# Minibinder variants against a Bacillaceae DUF1292 domain-containing protein

Target, the DUF1292 domain-containing protein: MEKVKVGEIFTLIGEDDQEQDIEVLATLTLEGNDYAAVAFADDVREQSQEDMDIFFLKVDSEGDLTGIDDDNEFAKVSTAFSENMG

Starting minibinder, 94 residues: SRRRLGGEGLSLAKLFEAVANNYRQRYQATFEKVKDSKAERKAYRKALQKELRKTERRIAKAEADGNASKFKLELLKALRQHILDALAKLKAVD

Predicted starting complex, target first:
């Protein structure tokens, strides 16, 4: 059903052998589109809410994570996650 | 739990772009919500100042660590700049 699951860790690799782990904190479907709220995995492990940045991403048709470019779409997604994540 | 989908399909450049858009969109949306209320602008300014202090602390920690991710440090610096831009936009309306 879901292409992205809560608790999944993505290790992303850059050109200079840079690595960054992100963790999926929540997912939701809104108006037929799938979205994920993610954070830096290090921040999740520290369990510090004050230092954790949460990012909202869209799951595309191939299961990849991408940005939410439309301002109205972002606002709806941000509100939905706020209501579901408390 | 780890790397279920394989991180090879998502690049750091793609993530950086998505996160930068999240910062821009979040601060723009909040500005549009508060721009016509002096009281709400003041509350938002105070929240941004608090966020700025937290971000600067996180940057200092990352720089002192020596092993901090270059990507995370670059993102924190970009976040700092977005906060400064948001504060400047509020000041221009006052």
């Amino acid at each position: 059903m879901e292409k992205v699951k809560v608790g999944e860790i993505f290790t992303l690799i850059g050109e200079d052998d840079q690595e960054q782990d992100i963790e999926v904190l929540a997912t939701l479907t809104l108006e037929g589109n799938d979205y994920a709220a993610v954070a830096f995995a290090d921040d999740v492990r520290e369990q510090s809410q004050e230092d954790m940045d949460i990012f909202f991403l869209k799951v595309d048709s191939e299961g990849d994570l991408t940005g939410i470019d439309d301002d109205n779409e972002f606002a709806k997604v941000s509100t939905a996650f706020s209501e579901n994540m408390g | 739990s780890r790397r279920r989908l394989g991180g090879e399909g998502l690049s750091l450049a793609k993530l950086f772009e998505a996160v930068a858009n999240n910062y821009r969109q979040r601060y723009q949306a909040t500005f549009e919500k508060v721009k016509d209320s002096k009281a709400e602008r003041k509350a938002y300014r105070k929240a941004l100042q608090k966020e700025l202090r937290k971000t600067e602390r996180r940057i200092a920690k990352a720089e002192a660590d020596g092993n901090a991710s270059k990507f995370k440090l670059e993102l924190l610096k970009a976040l700092r700049q977005h906060i400064l831009d948001a504060l400047a936009k509020l000041k221009a309306v006052d």

The site combined hydrophobic target strand residues, including Leu12, Phe40, Phe55 and Leu57, with helical Phe74 and acidic residues such as Asp43, Asp53 and Asp71. The binder met it with an N-terminal strand and three helices. All structures and binding outcomes were computed, not measured.

Each variant was built on the template, the best design so far, and its replacements were carried forward only if it ranked higher.

## Y23L+K72H

Binder Tyr23, in helix 1, rested against target Phe55, while Lys72, in helix 3, touched target Phe40 and paired with Asp43. Note on Y23L+K72H: predicted binding went down. The complex could not be modelled with confidence. Losing an aromatic contact, a salt bridge or both may have been responsible.

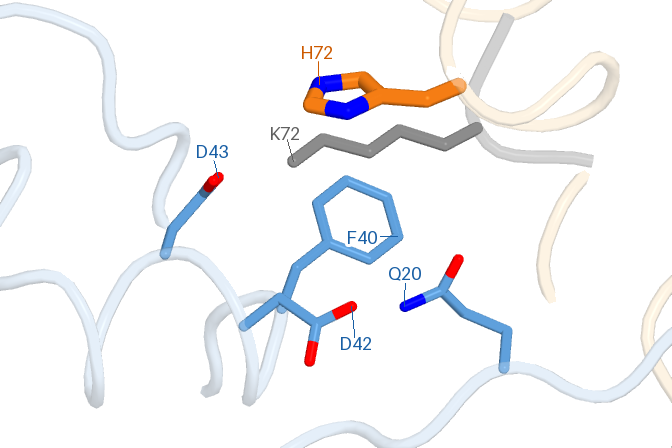
K72H near target Phe40, Asp42 and Asp43, with the old side chain gray, the new one orange and target residues blue. Dashes in these pictures mark polar contacts in a single prediction; the text follows the consensus of the predictions, so the two can differ.

## R4A+L10I

Binder Arg4, in the strand, had no consistent partner, and loop residue Leu10 touched target Leu12 and Leu65. With R4A+L10I, the binder was predicted to hold the target about as firmly. Ala4 grazed target Thr11 and Ile13, and Ile10 met Leu65 and Thr66, apparently an even trade of hydrophobic contacts.

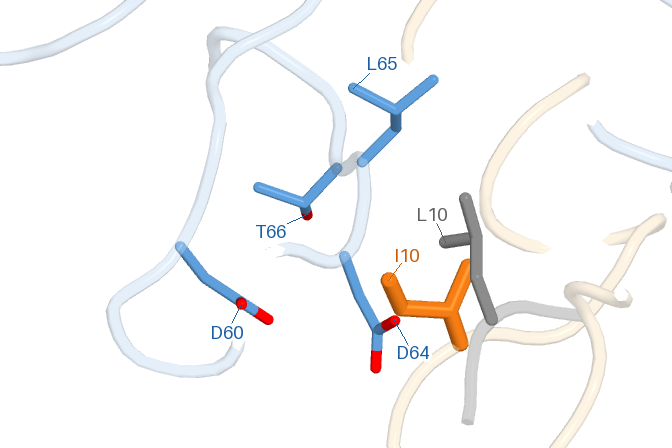
L10I near target Leu65 and Thr66, with the old binder laid onto the new pose.

## A18S

Binder Ala18, in helix 1, only brushed target Leu57 and Gly67. Compared with the template, A18S produced roughly equivalent predicted binding. Ser18 lightly touched target Gly67 and Ile68 while contacts elsewhere shifted. Both side chains were probably too short to contribute much.

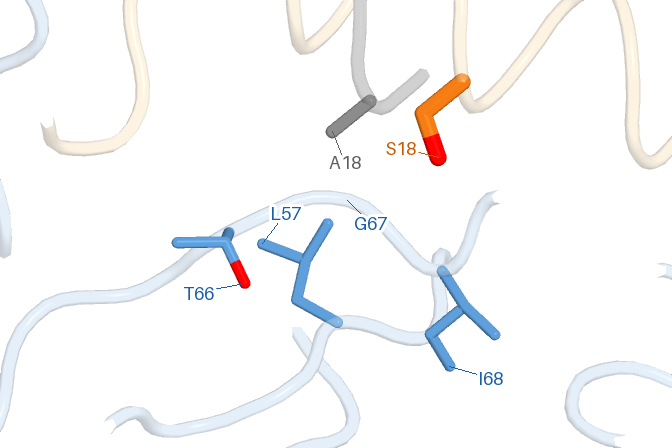
A18S beside target Leu57, Gly67 and Ile68.

## L5K+R58K

Binder Leu5, in the strand, lay against target Phe10, and Arg58, in helix 2, contacted target Asp51 and formed salt bridges with Asp43 and Asp53. Note on L5K+R58K: predicted binding stayed about level. Lys5 lost target Phe10, and Lys58 kept Asp51 and Asp53 but not Asp43. A new salt bridge from binder Arg4 to target Glu8 may have compensated.

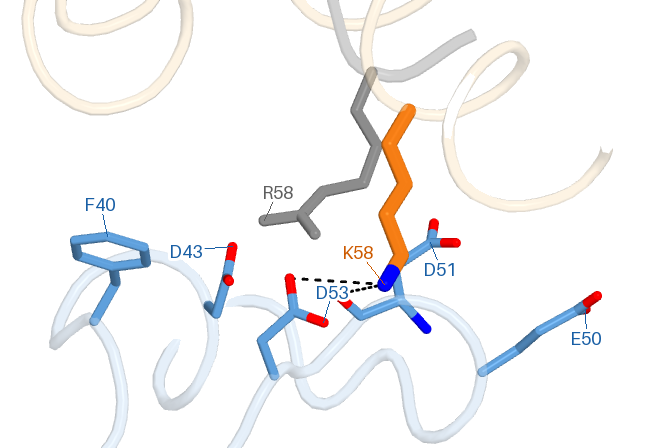
R58K among target Asp43, Asp51 and Asp53.

## L10M+R58Y

Binder Leu10 sat against target Leu12 and Leu65, and Arg58 engaged the target's aspartate cluster. With L10M+R58Y, the modelled binder held the target more firmly and became the template. Met10 kept the same partners, while Tyr58 hydrogen-bonded to target Asp51 and gave up the salt bridges. Flexible methionine may have fitted better, but the contacts did not explain the gain.

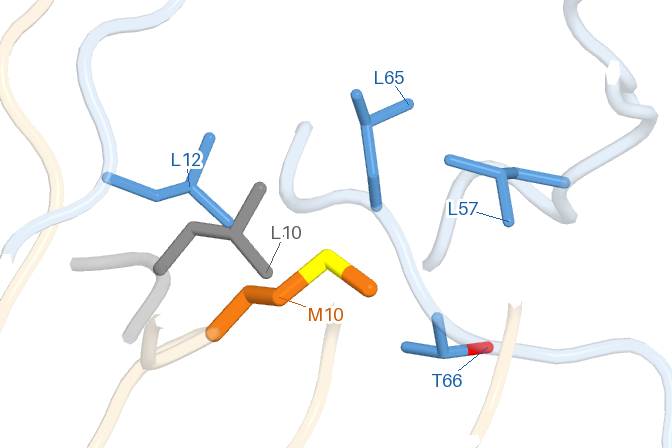
L10M beside target Leu12, Leu57 and Leu65.

## N22Q+R26G

In binder helix 1, Asn22 and Arg26 both touched target Phe74 and hydrogen-bonded to the backbone of Phe56 and Ile54, respectively. Against the template, N22Q+R26G produced looser predicted binding. Gln22 kept its backbone bond, but Gly26 had no lasting contact, and binder Arg24 lost its salt bridge to target Asp71. Glycine removed a long side chain and may also have destabilized the helix.

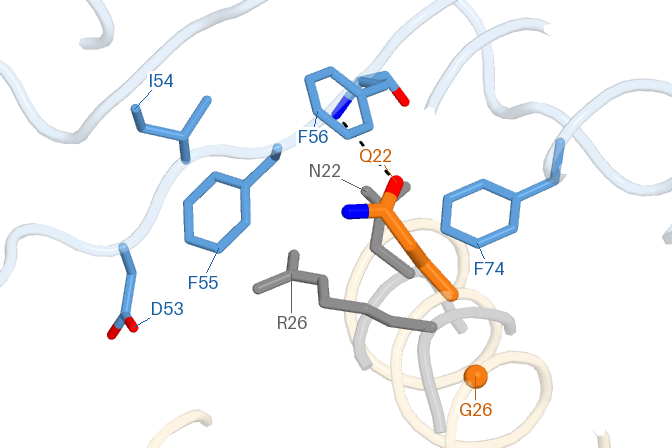
N22Q+R26G near target Ile54, Phe56 and Phe74.

## L79K

Binder Leu79, in helix 3, made no consistent contact with the target. Note on L79K: predicted binding went up, and the replacement joined the template. Lys79 formed a salt bridge with target Asp53, which probably helped by giving that acid the positive partner it had lost with R58Y.

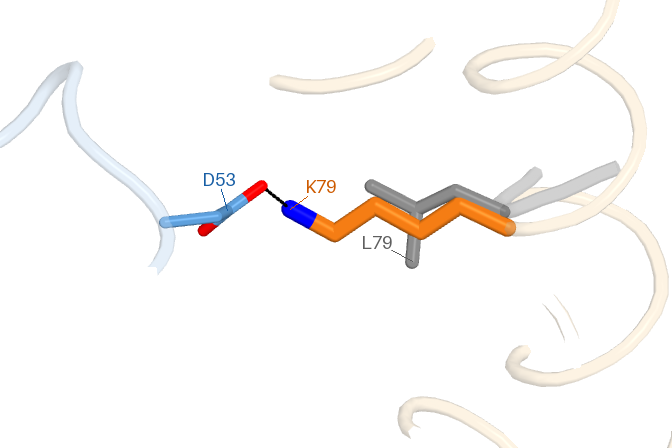
L79K beside target Asp53.

## N22Q

Binder Asn22 lay against target Phe55 and Phe74 and bonded to the Phe56 backbone. With N22Q alone, the binder was predicted to hold the target about as firmly. The longer amide preserved those contacts. This pointed to R26G as the likely cause of the earlier pair's decline, although the template had since changed.

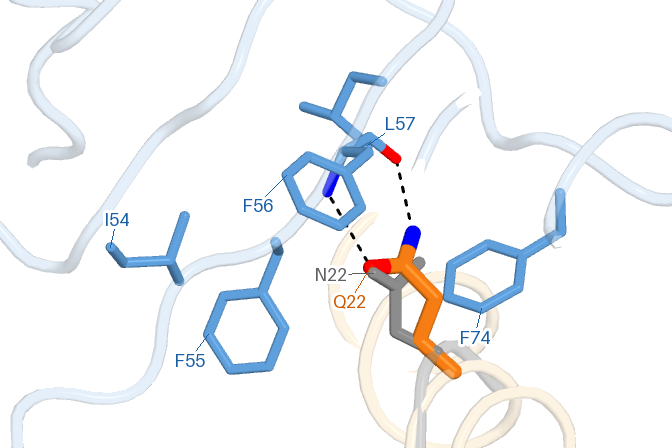
N22Q among target Phe55, Phe56 and Phe74.

## Q25R

Binder Gln25, in helix 1, touched target Phe74 and hydrogen-bonded to Asp71 and the Ile68 backbone. Relative to the template, Q25R produced looser computed binding. Arg25 kept those partners, formed a salt bridge with target Asp71 and reached Asp69, so the contacts did not explain the decline. Partly burying a charge may have cost more than it returned.

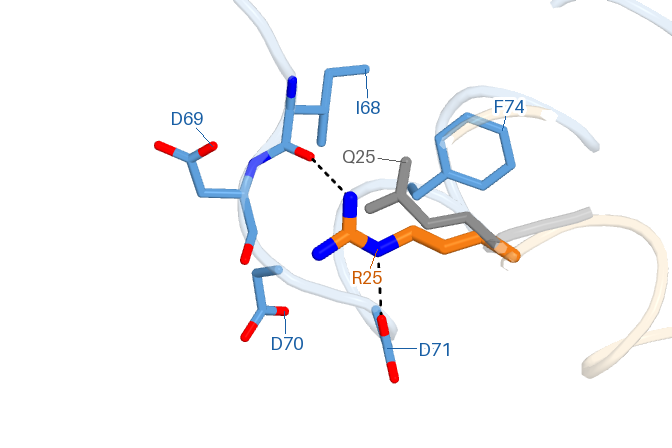
Q25R near target Ile68, Asp69, Asp71 and Phe74.

## A29G

Binder Ala29, farther along helix 1, just reached target Ala75. Note on A29G: predicted binding fell. Gly29 had no stable contact. The missing methyl group, or glycine's low helix propensity, was a plausible cause.

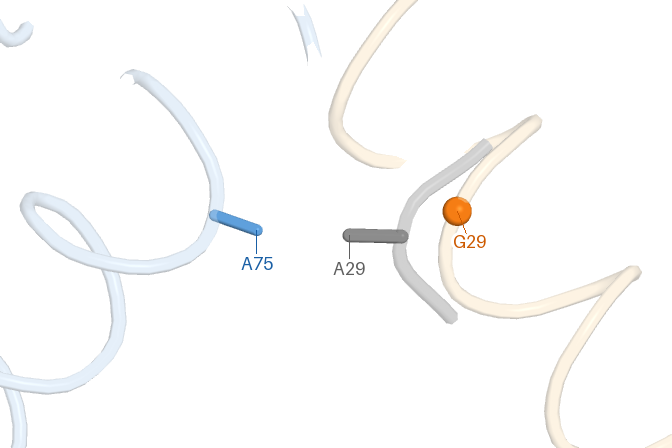
A29G opposite target Ala75.

## Y23T+Q28M

Binder Tyr23 hydrogen-bonded to target Asp53 and leaned on Phe55, while Gln28, in the same helix, grazed target Asp71. With Y23T+Q28M, the modelled binder held the target less firmly. Neither new residue maintained a contact. Threonine was probably too short to stand in for tyrosine, though Q28M could have contributed.

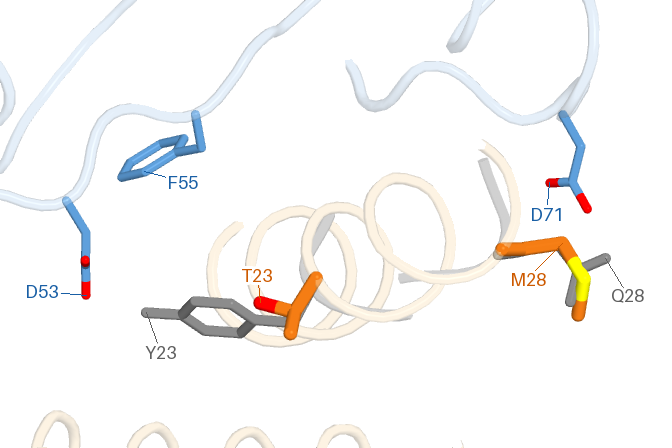
Y23T+Q28M near target Asp53, Phe55 and Asp71.

## A18T+Y23Q

Binder Ala18 skimmed target Leu57 and Gly67, and Tyr23 engaged target Asp53 and Phe55. Compared with the template, A18T+Y23Q produced looser predicted binding. Thr18 met target Gly67 and Ile68 and hydrogen-bonded to Asp69, but Gln23 found no regular partner. Loss of the tyrosine again seemed the likelier cause.

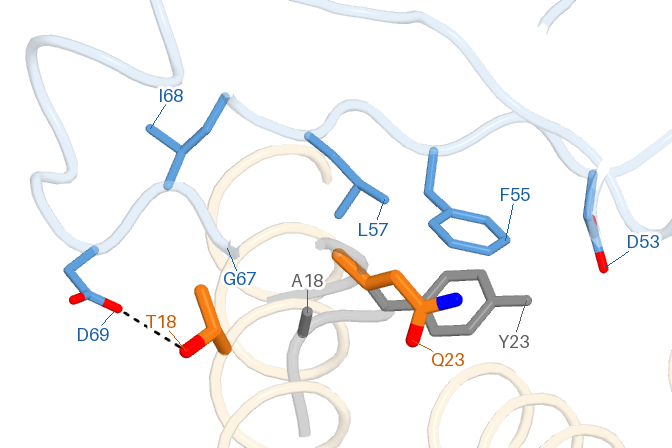
A18T+Y23Q with target Asp53, Phe55, Gly67 and Asp69.

## L15F+Q25K

Binder Leu15, in helix 1, touched target Leu12 and Ile22, while Gln25 contacted target Ile68, Asp71 and Phe74. Note on L15F+Q25K: predicted binding went down. Phe15 added target Phe40 and Leu57, and Lys25 paired with target Asp71 but bonded to the backbone of Asp69 instead of Ile68. As with Q25R, a positive charge may have suited this position poorly, although crowding by Phe15 was also possible.

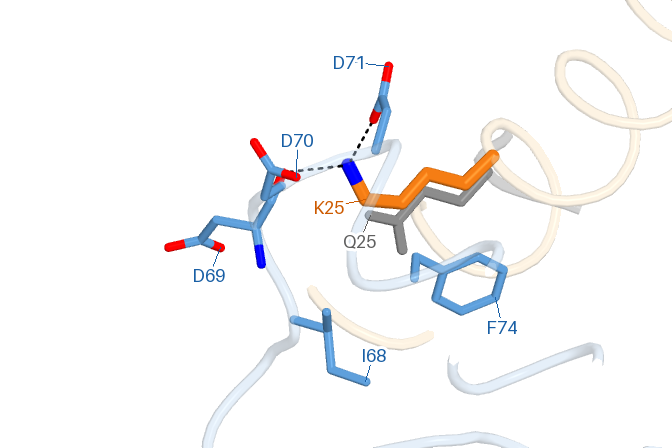
Q25K near target Ile68, Asp69, Asp71 and Phe74.

## R3M+N21W

Binder Arg3 paired its backbone with target Ile9 and Thr11, formed a salt bridge with Glu8 and also contacted Lys3, Phe10 and Gly63. Binder Asn21, in helix 1, brushed target Ile68. With R3M+N21W, the binder was predicted to hold the target far less firmly. Met3 touched only target Thr11, and binder Ser1 and Arg2 lost polar contacts, while Trp21 reached target Ile68, Asp69 and Asp71. Disrupted strand pairing probably explained the large decline, though neither replacement was tested alone.

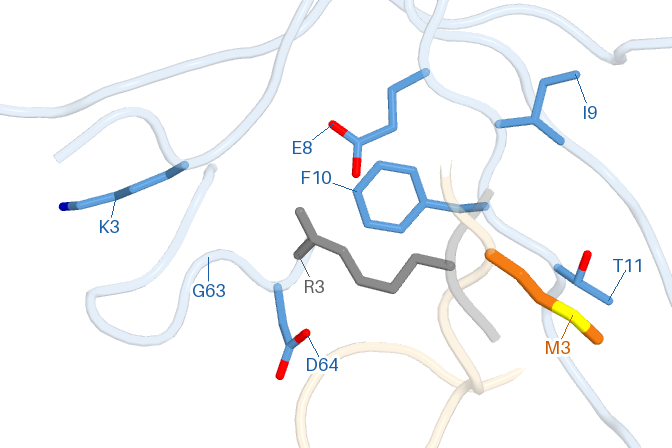
R3M beside target Glu8, Ile9, Phe10 and Thr11.

## A18I+K61R

Binder Ala18 scarcely reached target Leu57 and Gly67, and Lys61, in helix 2, had no regular partner. Against the template, A18I+K61R produced tighter predicted binding, and both replacements were kept. Ile18 settled against target Leu57, Thr66 and Gly67, while Arg61 stayed unengaged. Isoleucine likely filled space that alanine and serine left open, though its effect was not isolated.

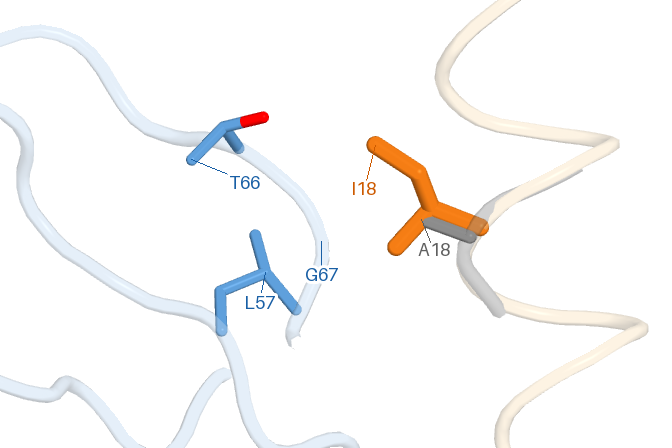
A18I beside target Leu57, Thr66 and Gly67.

## S1Y+R61N

Binder Ser1 shared a backbone hydrogen bond with target Ile9, and Arg61 had no lasting contact. Note on S1Y+R61N: predicted binding dropped. Tyr1 lay against target Gly7 and Glu8 instead, and binder Arg2 lost target Ile9 and Asp21. The bulky ring may have displaced the strand's tip. Asn61 found no partner, but the lost positive charge could also have mattered against this acidic target.

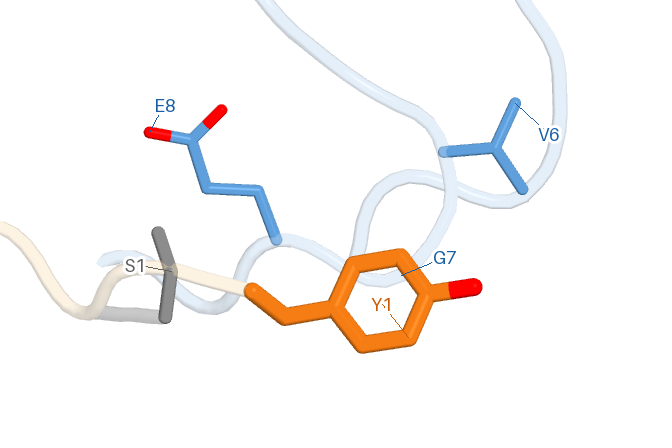
S1Y near target Val6, Gly7 and Glu8.

## R4Y+L12H

Binder Arg4 touched target Ile13. Binder Leu12, in helix 1, contacted target Leu12, Gly14, Gln18 and Gln20 and shared a backbone bond with Ile13. With R4Y+L12H, the modelled binder held the target less firmly. Tyr4 met target Thr11 and Ile13, but His12 kept only target Leu12 and Gly14. The polar ring probably fitted less well than leucine, though R4Y may have played a part.

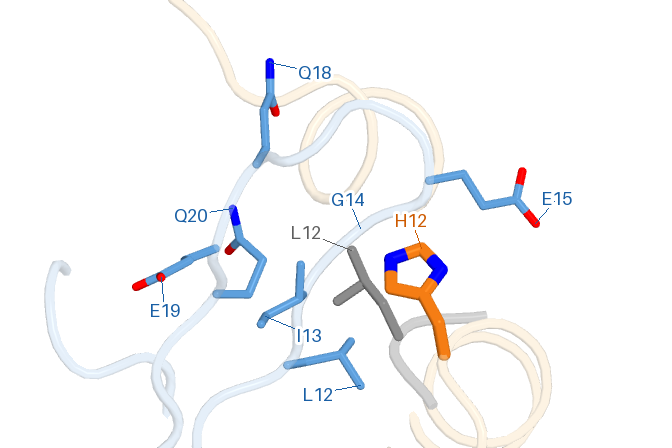
L12H near target Leu12, Ile13, Gly14, Gln18 and Gln20.

## The final design and the target's preferences

The best design carried L10M+A18I+R58Y+K61R+L79K. It ranked far above the start in predicted binding, with a confidently modelled interface.

Final sequence: SRRRLGGEGMSLAKLFEIVANNYRQRYQATFEKVKDSKAERKAYRKALQKELRKTERYIARAEADGNASKFKLELLKAKRQHILDALAKLKAVD

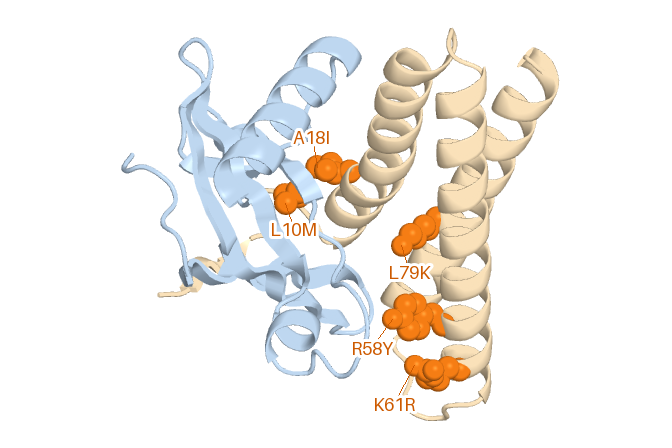
The final complex, with the target pale blue, the binder pale orange and side chains that differ from the start as orange spheres.

The predictions favored a binder strand paired with target Ile9, Thr11 and Ile13, with a small residue at position 1 and with binder Arg2 and Arg3 meeting target Asp21 and Glu8. They also favored nonpolar side chains over the target's strands, supplied by binder Met10, Leu12, Leu15 and Ile18. Binder Val19, Phe71 and Leu75 covered target Phe55 and Phe40 but were never varied.

Along binder helix 1, the preferred set was an amide at position 22, tyrosine at 23, neutral glutamine at 25, arginine at 26 and alanine at 29. In helix 3, Lys79 opposite target Asp53 gave the only predicted gain traceable to a single replacement.

The predictions disfavored glycine in helix 1 and a positive charge at position 25. On the evidence of paired replacements, they also disfavored removing binder Tyr23 and, most strongly, disturbing the strand around binder Arg3. Extra contacts alone did not ensure tighter predicted binding, and the clearest gains in contact came where the old side chain had done little.